Mutating a minibinder against a DUF5615 protein

The target is a DUF5615 domain-containing protein from Betaproteobacteria. Its binding site, mostly loops, includes the acidic Asp7, Glu8, Asp37, Asp55 and Asp57, the polar Asn9, and a stretch from Arg77 to Gly83.

Target sequence: MAALLLDENLPRSTADALARAGHDVLHIAQAEAAAEDRRVLALARASGRVLVTFDADFGDLVYRRGEPVPPAILYLRLHPIDGAVAAALVLQALDEPVQGQFVVCTREGLRRRALPPQP

The starting minibinder meets this site with its second and third helices: GIRELERRMSPHTAAILRKSAKQFARYARENGGASVEDFERDFESLQREHGFRDPELARRYLLLQFLRPAF

Modelled complex:
């Protein structure tokens, strides 16, 4: 089971479903209100948690701007949002090891990329 | 403006809406734009999932955040 950090705009129902599945879930709304993306990324890294987010800007932060990487990033491309579907996509991604990956999760499937190596 | 709306909502709600506006803006760019219907559908889903206490205020704030050129 994974230790997860859910970005602030993930639904509570997503966090609840993942916790029911036996994962260790930290939801940004519970840990820190109104956080900037760099601070969210730093928290995921420092706490050793897989970052779960709807926000593509985390890709820019790690690939282009060289920010320190968390164990993995699960980027959910889901429109409109749906808490149960978001949880299902995360669970699907976690069926395989995600360490060191940036995973784009859509209803059509998953695409996986290696996160940048750390210095 | 935006600051006035921010004063009328919790910091938590404002943060959710700012991040959601970024997500919607990215989606719109990748899909060649977004209609009013797309925006309204997204807002309805956000309201359902988060239960904002003042939906009209939240909707207006989301729209203003989405339309900002520098986010």

All structures and binding outcomes here are computational estimates, and none has been measured. Each candidate is made from the incumbent, the best design so far, and compared with it.

The first candidate is Arg48→Leu, at a third-helix position that only grazes the target's Ile81. Given this mutation, the binder is predicted to bind worse. No reliable pose emerges, and so slight a contact does little to explain the loss.

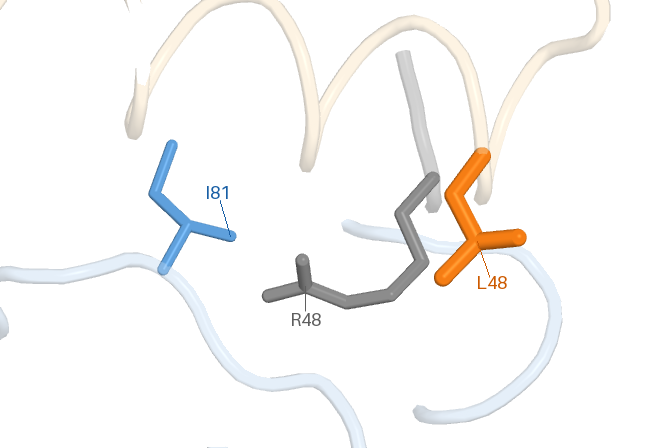
Arg48→Leu near the target's Ile81, with the old side chain gray, the new one orange and target residues blue. In every panel, a dashed line is a polar contact in that particular model; the discussion ignores those that don't recur across predictions.

Lys19→Phe replaces a second-helix lysine that lies against the target's Asp7, Glu8 and Asn9 and forms salt bridges with Asp7 and Asp37. It yields a predicted looser binder, with no dependable placement. An uncharged ring probably leaves those aspartates without a partner.

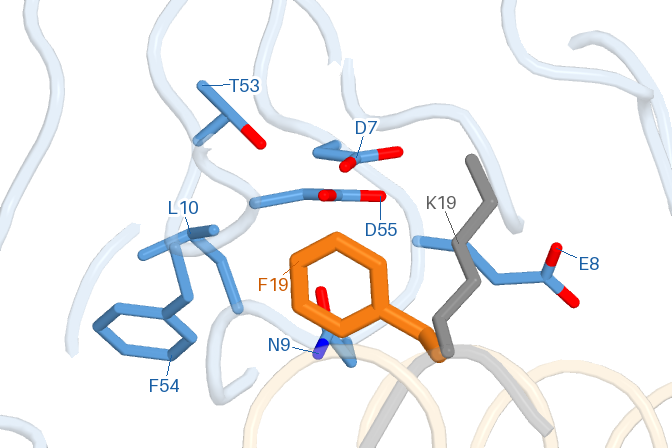
Lys19→Phe laid onto the earlier pose, with target residues including Asp7, Glu8 and Asn9.

Ile16→Thr shrinks a second-helix side chain that rests on the target's Glu8 and Asn9. Predicted binding goes down, and the pose becomes uncertain. Threonine keeps the branched shape but offers less nonpolar surface, which may loosen the fit.

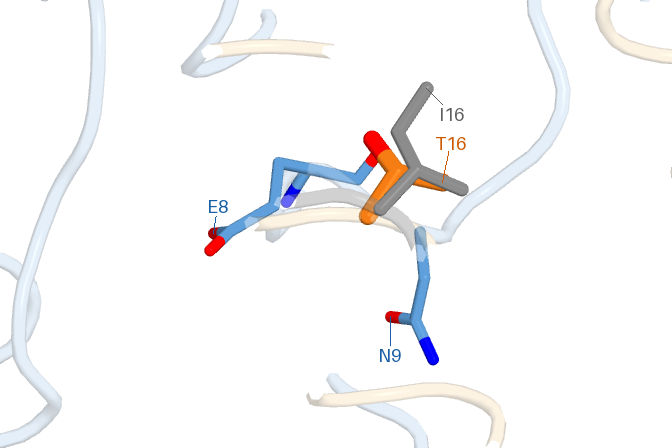
Ile16→Thr beside the target's Glu8 and Asn9.

Lys22→Tyr alters the second-helix residue that pairs with the target's Asp37, Asp55 and Asp57. Its computed affinity trails that of the incumbent, and no clear binding mode is found. Tyrosine can donate a hydrogen bond, but presumably cannot offset clustered negative charge as lysine does.

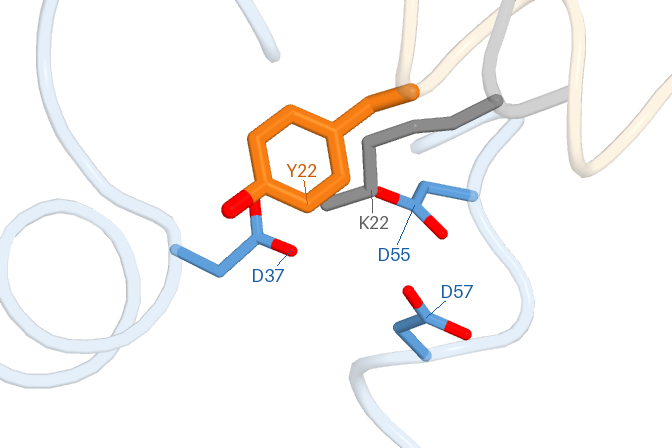
Lys22→Tyr laid onto the earlier pose, by the target's Asp37, Asp55 and Asp57.

Arg26→Glu reverses a charge one turn further along, where the arginine leans on the target's Ala56. The binder is expected to bind less tightly. Its placement is unresolved, but repulsion from the target's neighboring Asp57 is a plausible cause.

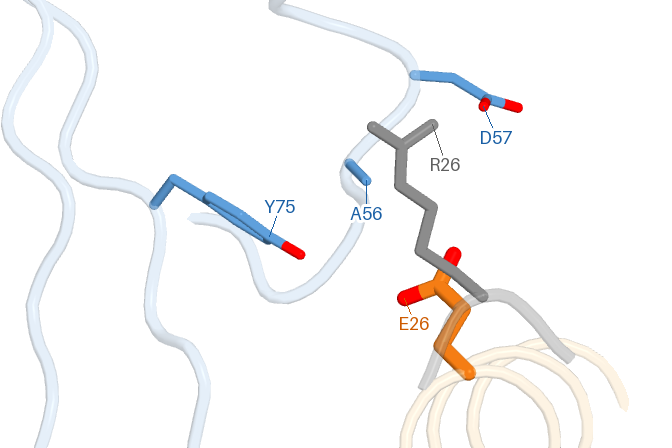
Arg26→Glu near the target's Ala56, Asp57 and Tyr75.

Lys19→Arg keeps the positive charge that pairs with the target's Asp7 and Asp37. It seems to diminish predicted affinity, leaving no trustworthy pose. Charge alone is apparently insufficient, and arginine's broad, flat tip may not fit where lysine's small amine does.

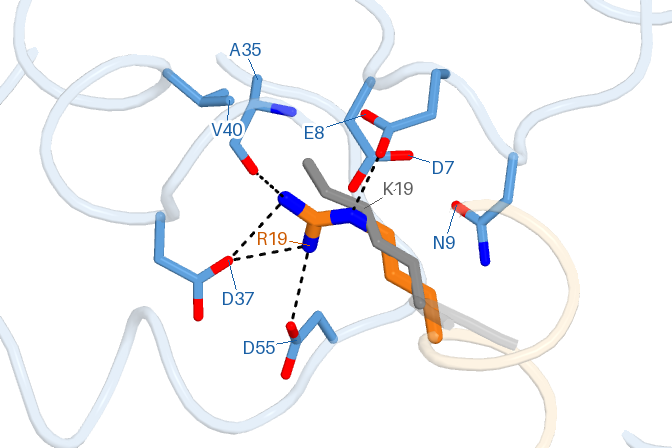
Lys19→Arg among target residues including Asp7, Glu8, Asn9 and Asp37.

Asp42→His changes a third-helix residue that sits against the target's His79. With this mutation, the binder is predicted to bind far better, and it becomes the incumbent. His42 keeps that contact, while the binder's His12 and Ala15 gain packing against the target's Glu8, and its Ser45 against Ile81. A ring may suit His79 better, and shedding a negative charge near an acidic site may help the whole binder settle.

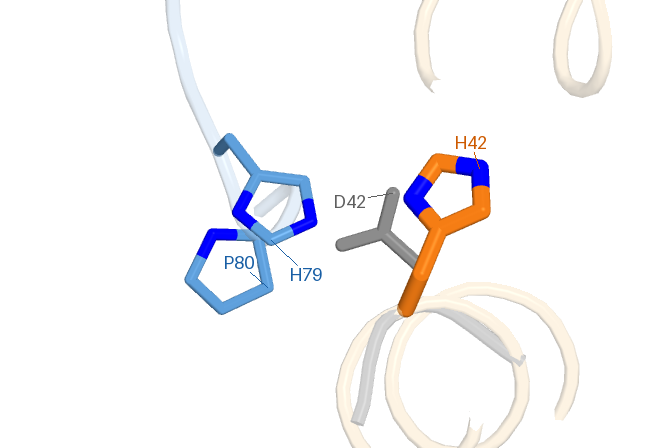
Asp42→His beside the target's His79 and Pro80.

His12→Tyr enlarges a second-helix residue that hydrogen bonds to the target's Glu8 and touches both Glu8 and Ala29. Applied to the new incumbent, it yields a much looser binder in the prediction, with no settled pose. The longer tyrosine probably cannot reproduce histidine's hydrogen bond in the same space.

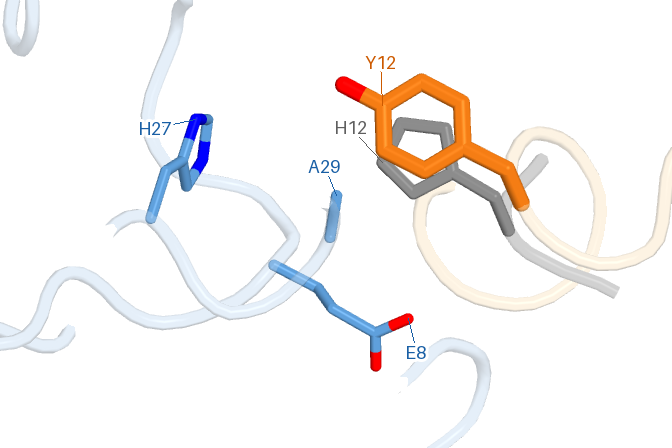
His12→Tyr near the target's Glu8, His27 and Ala29.

Glu30→Lys swaps the charge of a second-helix residue that forms a salt bridge with the target's Arg77. Computed binding falls steeply, and the binder cannot be placed with confidence. An attractive pair has likely become a repulsive one: even a largely acidic site has spots that call for an acid.

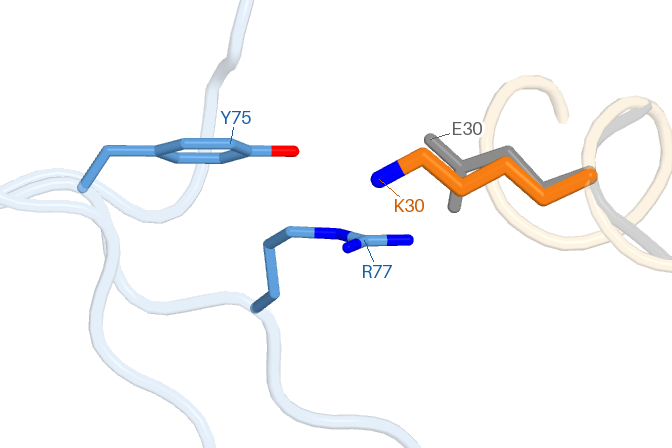
Glu30→Lys laid onto the earlier pose, by the target's Tyr75 and Arg77.

His50→Glu replaces a third-helix ring that rests on the target's Asn9 and hydrogen bonds to its backbone. The predicted affinity lags far behind the incumbent's, without a credible pose. Glutamate lacks the ring and, when charged, cannot donate a hydrogen bond, so both interactions may be lost.

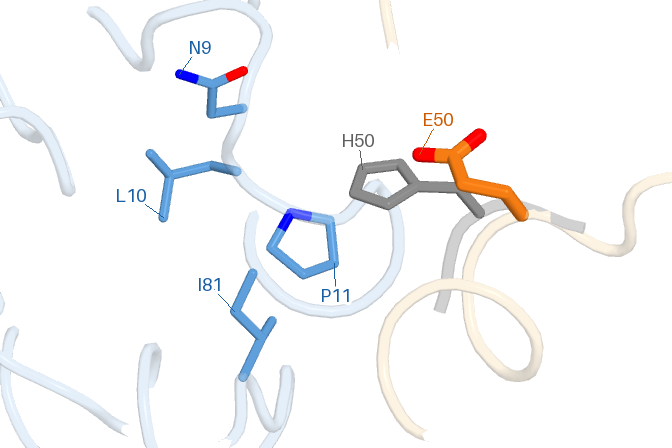
His50→Glu near the target's Asn9, Leu10, Pro11 and Ile81.

Phe24→Val shortens a second-helix residue that lies against the target's His79. The binder is expected to bind much less tightly, and its position is left in doubt. Valine may be too short to reach His79, and its branching also suits a helix rather poorly.

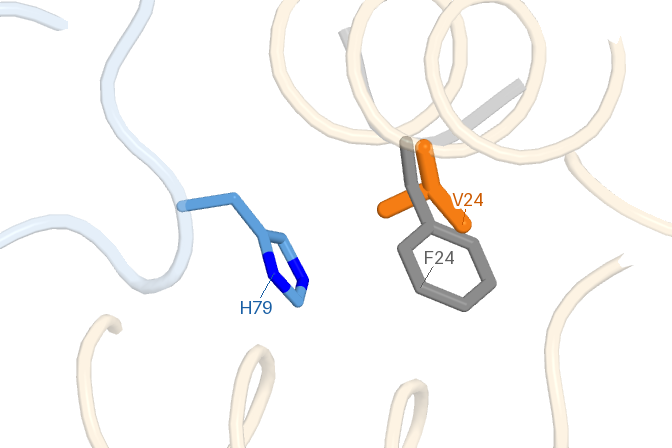
Phe24→Val laid onto the earlier pose, by the target's His79.

Glu6→Arg falls in the first helix, at a position with no persistent target contact. It seems to enhance predicted affinity, so the incumbent now carries both His42 and Arg6. The arginine makes no lasting contact either, so contacts do not explain the gain. A more positive binder might be drawn to the acidic site from a distance.

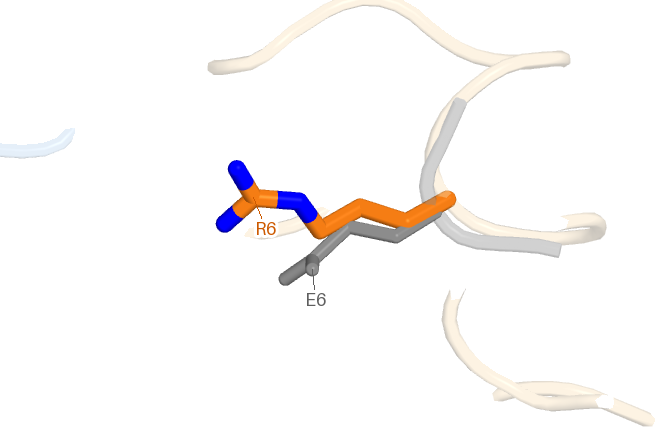
Glu6→Arg, with no target residue close enough to be drawn.

Lys19→Pro removes the lysine that bridges to the target's Asp7 and Asp37 and lies along Glu8 and Asn9. Given this mutation, the binder is expected to bind far worse. No convincing complex is modelled. Proline gives up the salt bridges and lacks a backbone amide hydrogen, so it probably distorts the helix as well.

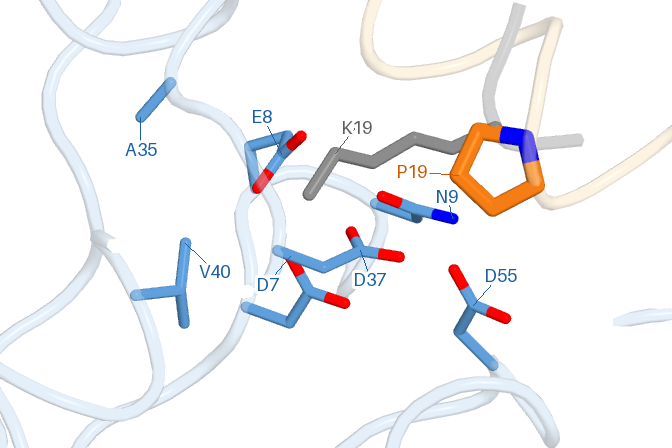
Lys19→Pro among target residues including Asp7, Glu8, Asn9 and Asp37.

Ala15→Arg puts a long, charged side chain where a second-helix alanine nestles against the target's Glu8 and Ala34. It yields a predicted looser binder. The arginine keeps those contacts, forms salt bridges with the target's Glu8, Glu36 and Asp37, and touches Ala35, hydrogen bonding to its backbone. The binder's Lys19 also gains a salt bridge to the target's Asp55.

However, Lys19 loses its packing on the target's Glu8, the binder's His12 leaves Ala29, and its Ser20 loses a hydrogen bond to Asn9. The added bulk may shift the helix, costing more than the new charge pairs repay.

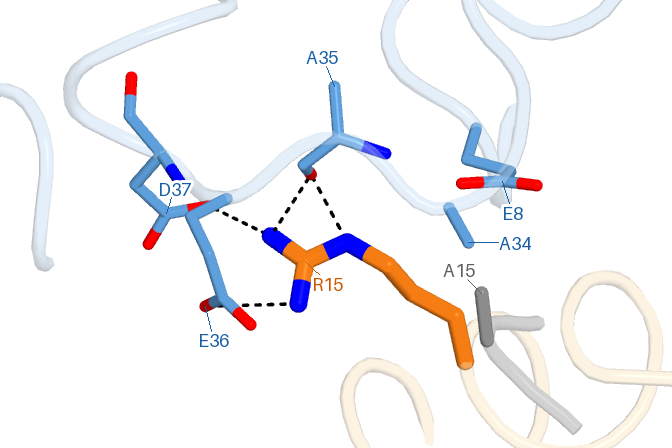
Ala15→Arg beside the target's Glu8, Ala34, Ala35, Glu36 and Asp37.

Ile16→His places a polar ring where isoleucine covers the target's Glu8 and Asn9. Predicted binding drops sharply, and no reliable pose remains. Taken with the threonine result, this suggests that the position needs isoleucine's nonpolar shape, even though its partners are polar.

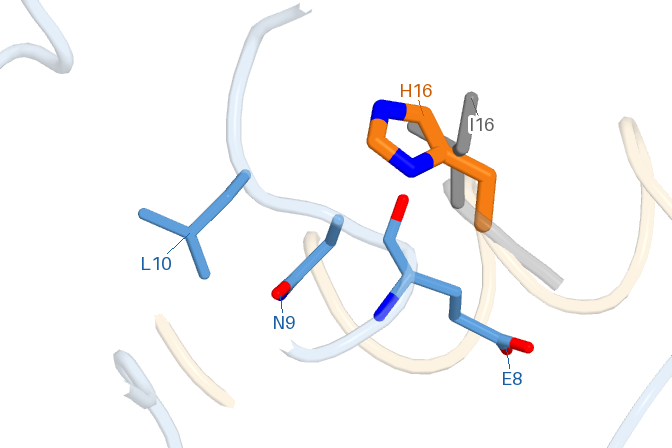
Ile16→His near the target's Glu8, Asn9 and Leu10.

Phe24→Glu substitutes an acid for the ring that touches the target's His79. The computed affinity roughly equals that of the incumbent, which stays in place. Glu24 packs against His79 and hydrogen bonds to it, while the binder's His42 loses its own hydrogen bond there, so the two changes may cancel. Since glutamate is tolerated and valine is not, reach may matter more here than hydrophobicity.

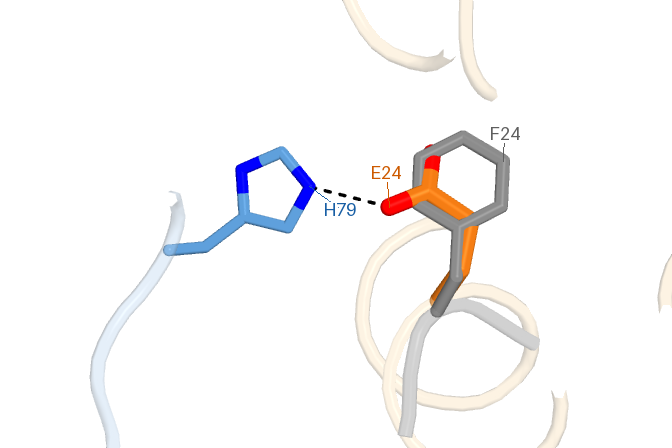
Phe24→Glu beside the target's His79.

The best design overall carries Glu6→Arg + Asp42→His. It is predicted to bind far better than the starting minibinder, and its interface is modelled with confidence.

Final sequence: GIRELRRRMSPHTAAILRKSAKQFARYARENGGASVEDFERHFESLQREHGFRDPELARRYLLLQFLRPAF

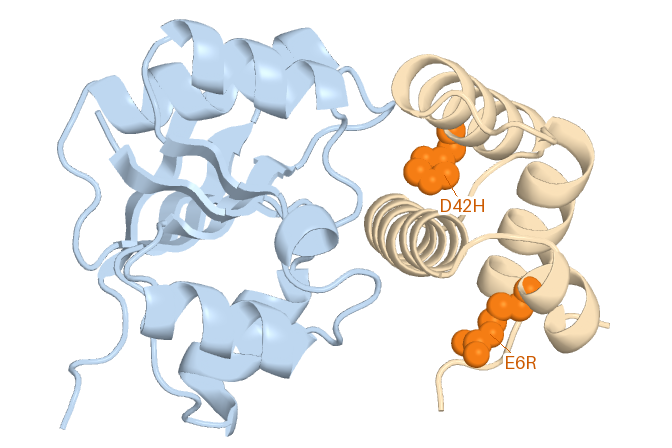
The final complex, with the target pale blue, the binder pale orange and the Arg6 and His42 side chains as orange spheres.

For this target, the predictions favor lysines at binder positions 19 and 22, facing the cluster of aspartates, with Arg26 nearby and an acid at position 30 opposite the target's Arg77. Around the target's Glu8 and Asn9, they favor a close fit from the binder: hydrogen-bonding histidines at 12 and 50, a small residue at 15 and a nonpolar isoleucine at 16.

At the target's His79, they favor histidine over aspartate at binder position 42, and a side chain with enough reach at 24, either phenylalanine or glutamate. The binder's Gln23, Tyr27, Ser45, Leu46 and Glu49 complete this side of the modelled interface, though their preferences are untested. Arginines at binder positions 6 and 48 are also favored, for reasons the contacts leave open.

The predictions argue against removing or reversing paired charges, putting proline in the second helix, and adding bulk where the fit is already close, even when it brings new salt bridges.